The target was a PAP2 family protein from Cytophagales.

Target sequence: MTIRWLTCSLILTLQTLVGFGQVAADSAGTQQPTGRLPNPYALSWKVDGILLGTAAVTGLTSYLLEQQVTPYTVADLSRFDRSQVNAFDRGATYNWSPGAFRISDQALTGNFVATGLIALPVLFRHKGWATVPLMYIEVLAVPTLFQQTVKNIALRTRPYVYNPGAPLEPKLVANGRQSFFSGHAGTAFASAVFAAELFRQYYPNSKLKPVVWIVMLGLASTTSYMRYAAGYHYPSDILAGAALGSFLGWGIPKWHEVRNRPGLGQRMTIQPWHTGQASGLSMRLLLDSR

Starting minibinder sequence: SDFLKKFLKVMVPFIKFVLKMISKILKDEDVDEEEKAWIKAMLRVGLELLHIYHYIQVSNPDLSDEEKEDYTEFHKQVSKLFKEALK

Backbone model:
Amino acid sequence: MTIRWLTCSLILTLQTLVGFGQVAADSAGTQQPTGRLPNPYALSWKVDGILLGTAAVTGLTSYLLEQQVTPYTVADLSRFDRSQVNAFDRGATYNWSPGAFRISDQALTGNFVATGLIALPVLFRHKGWATVPLMYIEVLAVPTLFQQTVKNIALRTRPYVYNPGAPLEPKLVANGRQSFFSGHAGTAFASAVFAAELFRQYYPNSKLKPVVWIVMLGLASTTSYMRYAAGYHYPSDILAGAALGSFLGWGIPKWHEVRNRPGLGQRMTIQPWHTGQASGLSMRLLLDSR
Amino acid sequence: SDFLKKFLKVMVPFIKFVLKMISKILKDEDVDEEEKAWIKAMLRVGLELLHIYHYIQVSNPDLSDEEKEDYTEFHKQVSKLFKEALK
Repeated sequence: MTIRWLTCSLILTLQTLVGFGQVAADSAGTQQPTGRLPNPYALSWKVDGILLGTAAVTGLTSYLLEQQVTPYTVADLSRFDRSQVNAFDRGATYNWSPGAFRISDQALTGNFVATGLIALPVLFRHKGWATVPLMYIEVLAVPTLFQQTVKNIALRTRPYVYNPGAPLEPKLVANGRQSFFSGHAGTAFASAVFAAELFRQYYPNSKLKPVVWIVMLGLASTTSYMRYAAGYHYPSDILAGAALGSFLGWGIPKWHEVRNRPGLGQRMTIQPWHTGQASGLSMRLLLDSR
Repeated sequence: SDFLKKFLKVMVPFIKFVLKMISKILKDEDVDEEEKAWIKAMLRVGLELLHIYHYIQVSNPDLSDEEKEDYTEFHKQVSKLFKEALK
């Protein structure tokens, strides 16, 4: 029963996604029934080279720095007192929860799945199917590898190291010194903001835009709060991660927008008509909108 | 402790709130029928993913019988909410 249930569920899921992609393509195709739509994003040697190069450099730097991280010894642990942690962050030093740790990972996985579901119809509808997947790889890789480098420089002691109620073993490995800043929060907010910005760009007239924001930010907030509840990160680690992640989730697709689209018609063809911001700033909505 | 149970109890009202927003959009006369069909397809995908999530949790040998029961109750309540939104 269980194997047949999973197989049937997977088949139904795939059939629905394929049908959904075809419905979305057909809906867009009422304006251009025989072809895929132009992509509002474009890959670029300059933009993608910088982003992937940054990921590679920070990844190598983090790897080399990781070799220098010396774990705490049992003797070191006697010196830790939670009063040494600032008042804003100190509450995390009371926390330890394997359940919260697991829920954080599940919410992060749900975030990736939800983003994939948003992106999948776009791959069928638009030219340059690889553009969105490559942008997403960059959105995940850049904050992840950058935060690993920062962790290996800052060597901030995780909250659970201060907690007598937490197990000894995690306190004696390099990960116990790798608190600042939260990779889960950074990745979750980067993915959430990316998904919402992607949806807004491809479906500018959909009333679902607030729903997408609420769902995606709900997943990212769950991921992030559960790192705090688990005893793995301070609020300041989480806020720093969320800020950087949100900036990159917004900025990376922004860097890929086609500034010199073939005429204004591509943006006009895709969007509902409403008063753009007039004047040269109409290039904004116009331009912009625009 | 009861951490999982408390978390799932908080998640049900949140999911209900989101599904109520979606139901309101499905009843909005200004939303065209193509977009409504698209939304219903997304809800069906969501329901299938909920079934898969439940299967994975109850098949996990590392979870207690109580934890598996908590996921089963969560699945039951949320499945009902999805089915109501699809009506």

All structures and binding effects described here were predicted, not measured, and may be mistaken.

Design 1 applied I25→L to the starting minibinder, which served as the template (the best design so far). I25, in binder helix 1, lay against target K207 and L208. In the presence of this edit, predicted binding appeared diminished. Leucine touched the same residues, and binder D30 gained a salt bridge to K207, so the contacts did not explain the decline.

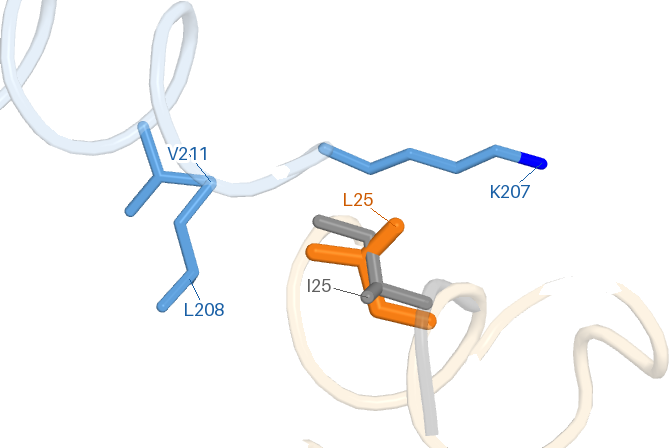
I25→L beside target K207, L208 and V211, with the old side chain in gray, the new one in orange and target residues in blue. In every panel, a dashed line is a polar contact in that particular model; only those that persist from model to model count as bonds in the text.

Design 2 introduced Y71→T in binder helix 3, where tyrosine only grazed target Q106. The variant's modelled binding underperformed the template's. Threonine made no stable contact, and binder V45 and H51 lost target T16 and W5, respectively. The large ring may have helped support the neighboring helix.

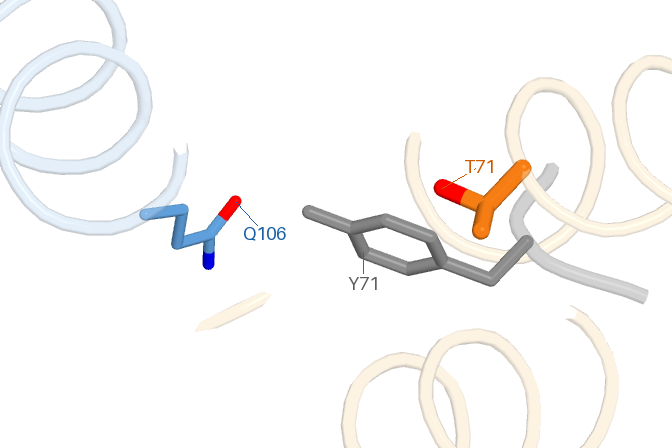
Y71→T with target Q106.

Design 3 carried W38→Y in binder helix 2, where tryptophan rested on target F20, F199 and L208. The predicted affinity exceeded that of the template, and this design replaced it. Tyrosine kept L208 and reached target L17. Binder M42 and Y55 gained target L117 and I3, respectively, while the T16 and W5 contacts disappeared. A smaller aromatic ring may have let the helix settle more favorably.

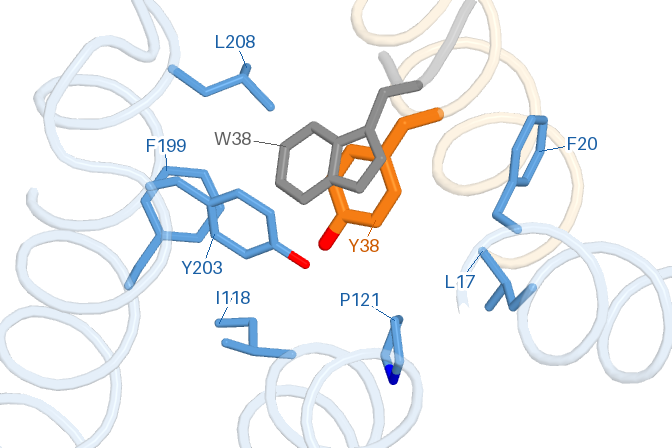
W38→Y among target L17, F20, F199, L208 and their neighbors.

Design 4 combined M21→L + G46→L + I52→F. Binder M21 had contacted target V211 and I214, G46 had no stable partner, and I52 met target L6. With these edits, computed binding came out far weaker than for the template. L21 only brushed its former partners, L46 brushed target L117, and F52 reached target L6 and L10, while binder M42 and Y55 lost contacts. Leucine perhaps lacked methionine's reach, although no edit was tested alone.

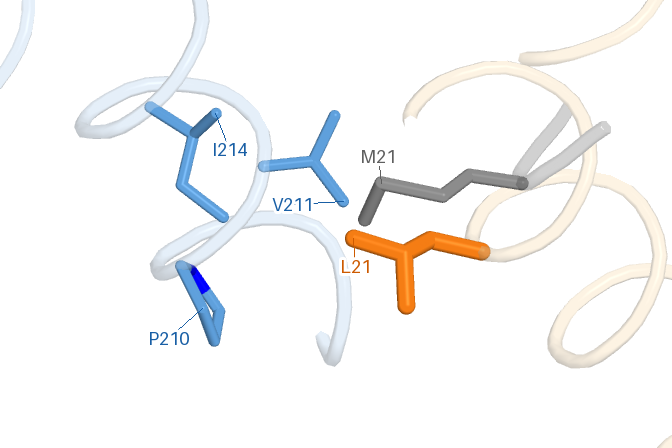
M21→L near target P210, V211 and I214.

Design 5 tested Y38→L, replacing the binder ring that lay on target L17 and L208. The modelled complex seemed more loosely bound. Leucine contacted only target F20, and binder M42 shifted from target L17 and L117 to F20. Because both tryptophan and tyrosine had fared better, this hydrophobic patch probably favored a broad aromatic side chain.

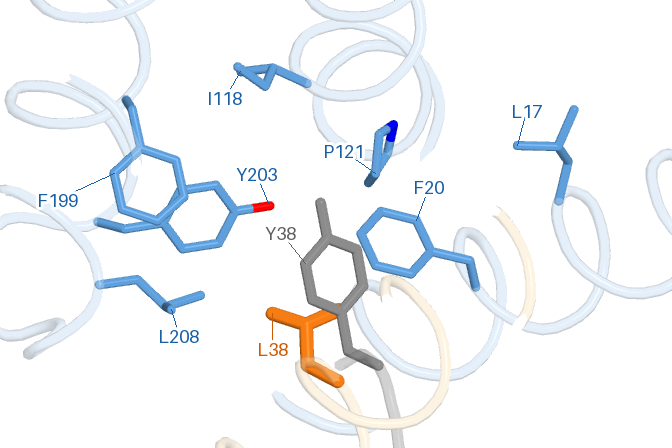
Y38→L among target L17, F20, F199, L208 and their neighbors.

Design 6 made the edit Q57→N in binder helix 2, where glutamine had marginal contact with target Q106. Predicted binding appeared unaffected, and the template was retained. The shorter amide formed a hydrogen bond to Q106, but binder M42 lost target L17, possibly offsetting any benefit.

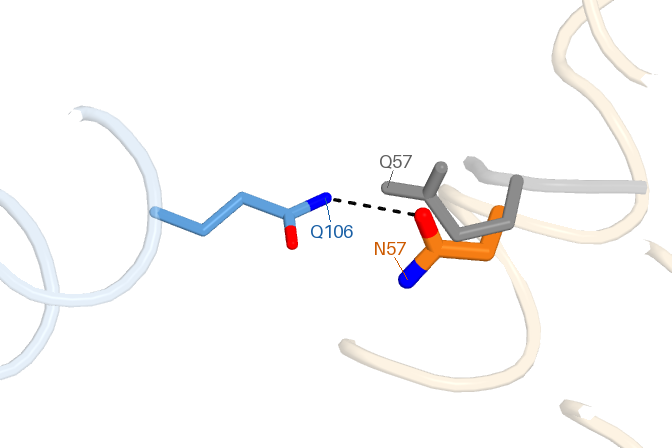
Q57→N beside target Q106.

Design 7 introduced V10→A at a position in binder helix 1 with no lasting target contact. The variant's computed binding paralleled the template's, and the edit was not adopted. Alanine also stayed clear of the target, which probably explained the tolerance; a new contact between binder H51 and target M1 brought no evident advantage.

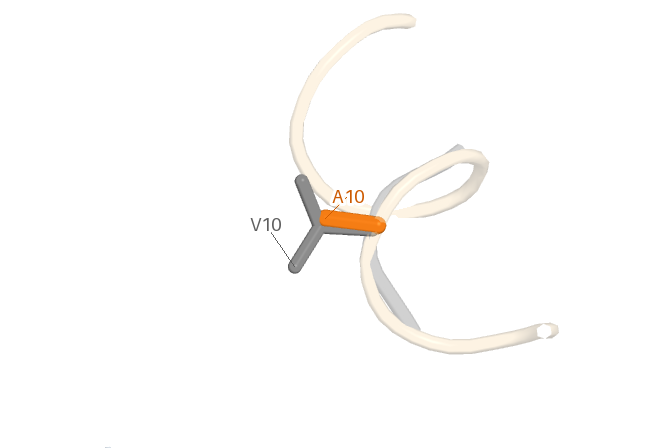
V10→A, with no target residue close enough to be drawn.

Design 8 combined F7→E + I25→T + D30→P. Binder F7 sat against target I103, T222 and M226, I25 against K207 and L208, and the loop residue D30 grazed K207. The predicted affinity trailed far behind that of the template. No reliable binding pose emerged, so new contacts could not be assigned. A charge on a largely nonpolar patch was a plausible cause, but the polar threonine and rigid proline may have contributed.

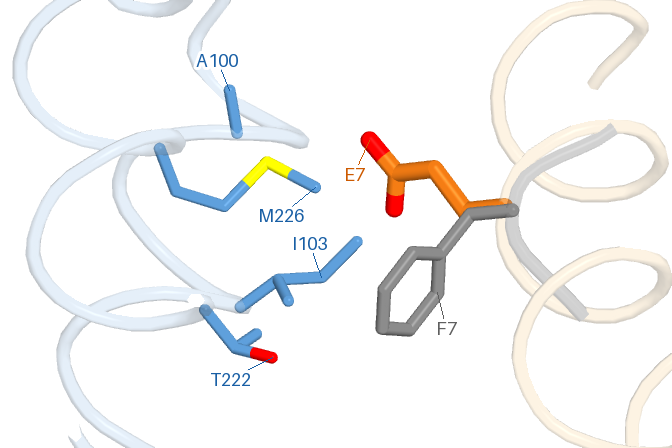
F7→E near target A100, I103, T222 and M226, with the variant superimposed on the template's pose.

Design 9 carried F7→R + I25→E + V45→Y. Binder F7 and I25 had the partners just described, and V45, in helix 2, contacted target T13, L17 and L117. With these edits, modelled binding came out much weaker than for the template. The binder could not be placed with confidence. Charges at hydrophobic positions and crowding by tyrosine were both possible, inseparable explanations.

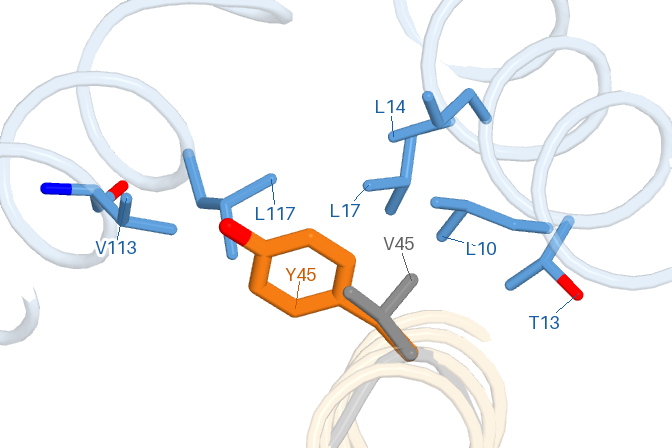
V45→Y near target T13, L17, L117 and their neighbors, with the variant overlaid on the template's pose.

Design 10 combined E48→K + Q57→F + S64→D. Binder E48 hydrogen-bonded to target S9 and touched L10, Q57 skimmed target Q106, and S64 lay in a loop without a stable partner. The predicted complex seemed far more loosely bound. The pose shifted: K48 and D64 made no lasting contact, F57 lay on target G99, R102 and I103, and binder F3 and F7 both lost I103. The new ring may have displaced these phenylalanines, and losing the S9 hydrogen bond may have added to the cost.

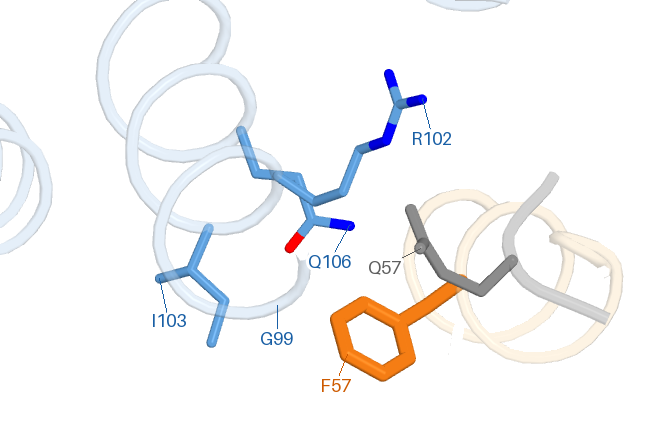
Q57→F beside target G99, R102, I103 and Q106.

Design 11 introduced E34→R + E35→A + M42→I in binder helix 2. E34 had no stable contact, E35 hydrogen-bonded to target S206 and the K207 backbone, and M42 rested on target L17 and L117. In the presence of these edits, predicted binding appeared greatly diminished. The pose was too uncertain to interpret. Alanine could not supply the hydrogen bonds of E35, a likely liability, although the other edits could also have mattered.

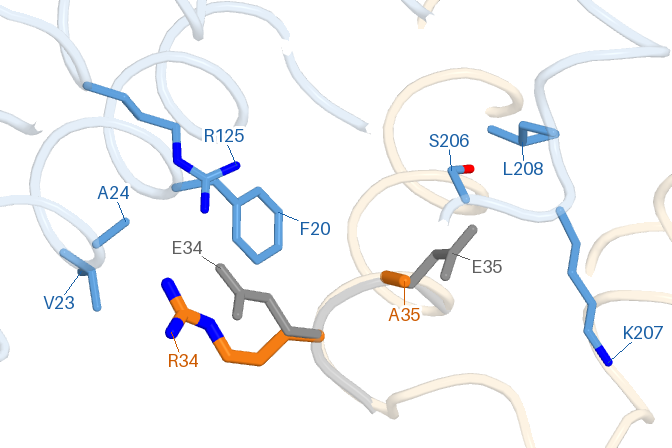
E35→A + E34→R near target F20, R125, S206 and K207, with the variant superimposed on the template's pose.

Design 12 carried M21→Y + I25→W + E48→N. Binder M21 had met target V211 and I214, I25 had met K207 and L208, and E48 had hydrogen-bonded to S9. The variant's computed binding underperformed the template's by a wide margin. No dependable pose was obtained. The bulky rings may have overcrowded the face of helix 1, and asparagine may have been too short to reach S9.

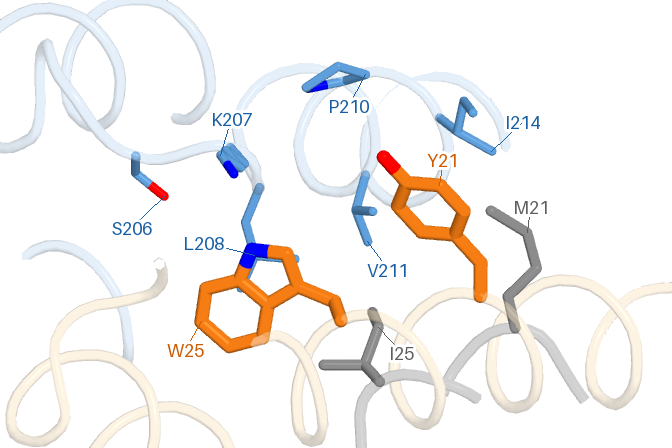
M21→Y + I25→W near target K207, L208, V211 and I214.

Design 13 combined V31→T + Q57→N + E67→D. The binder loop residue V31 lay against target K207, while Q57 and the helix 3 residue E67 only grazed target Q106 and R102, respectively. The predicted affinity exceeded that of the template, and all of these edits were carried forward. T31 hydrogen-bonded to K207 and N57 to Q106, while D67 had no stable contact. Threonine, similar to valine in shape but bearing a hydroxyl, plausibly suited the lysine. Q57→N alone had been neutral, which pointed to the other edits or to the combination.

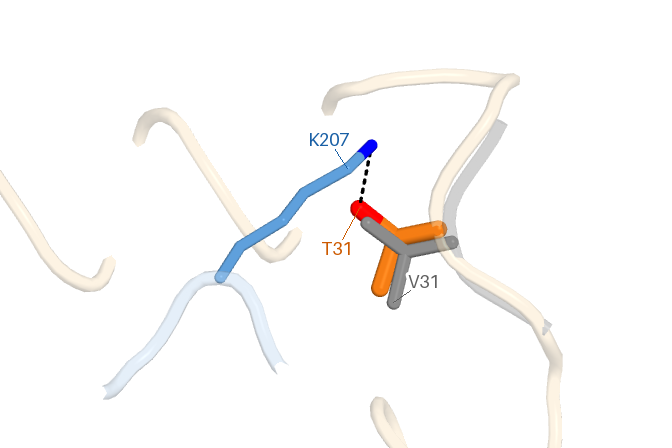
V31→T beside target K207.

Design 14 introduced I25→E + V45→R + N57→Q. Binder I25 contacted target K207 and L208, V45 sat among T13, L17 and L117, and N57 hydrogen-bonded to Q106. With these edits, modelled binding came out far weaker than for the template. E25 and Q57 kept their partners, but R45 only brushed target V23 and L117. The pose moved, and binder T31 and E35 lost their hydrogen bonds to K207. A long, charged arginine in a site that had held valine was a likely, though unisolated, cause.

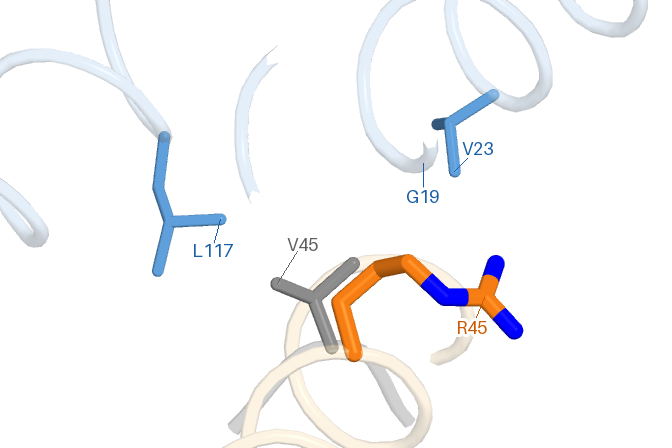
V45→R near target G19, V23 and L117, with the earlier binder overlaid on the new pose.

Design 15 carried E34→K + Y38→A + R44→N. In the current template, binder E34 touched target F20, Y38 lay on F20, F199 and L208, and R44 grazed T13. The predicted complex seemed more loosely bound. A38 retained only F20, K34 skimmed target V23 and D26, N44 had no stable partner, and binder M42 lost target L17. The result was consistent with the aromatic preference at position 38, although the accompanying edits prevented firm attribution.

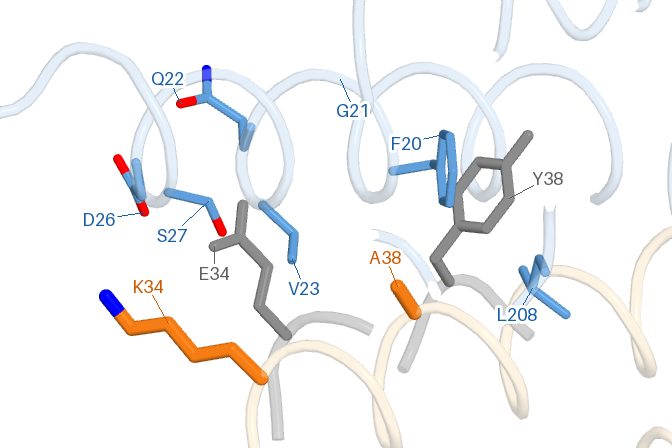
Y38→A + E34→K near target F20, V23, D26 and L208.

Design 13 was the best overall. It differed from the starting minibinder by V31→T + W38→Y + Q57→N + E67→D and was predicted to bind far better, with a confidently modelled interface.

Final sequence: SDFLKKFLKVMVPFIKFVLKMISKILKDEDTDEEEKAYIKAMLRVGLELLHIYHYINVSNPDLSDEDKEDYTEFHKQVSKLFKEALK

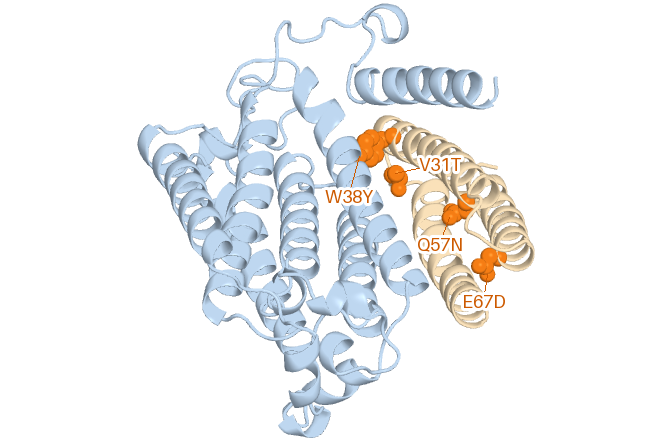
The whole final complex, with the target in pale blue, the binder in pale orange and side chains that differ from the start as orange spheres.

The predictions favored a mainly hydrophobic binding face spanning helices 1 and 2. In helix 1, binder F3 and F7 covered the target patch around I103 and M226, while F14, V18, M21 and I22 lined target V211, I214 and V215. Isoleucine was preferred to leucine at binder position 25, beside target K207 and L208. In helix 2, position 38 favored an aromatic ring, tyrosine over tryptophan, near target F20, F199 and L208. Binder M42, V45, L49 and I52 supplied nonpolar side chains for target L17, L117, V113 and L6.

Polar contacts complemented this surface: binder D28 formed a salt bridge with target K207, T31 and E35 hydrogen-bonded around S206 and K207, E48 to S9, and Y53 and N57 to Q106. The predictions argued against replacing binder Y38 with leucine or Y71 with threonine. Less certainly, because the edits came in groups, they disfavored charges at binder positions 7, 25 and 45, bulky rings at 21, 25, 45 and 57, and removal of the E35 or E48 carboxylate.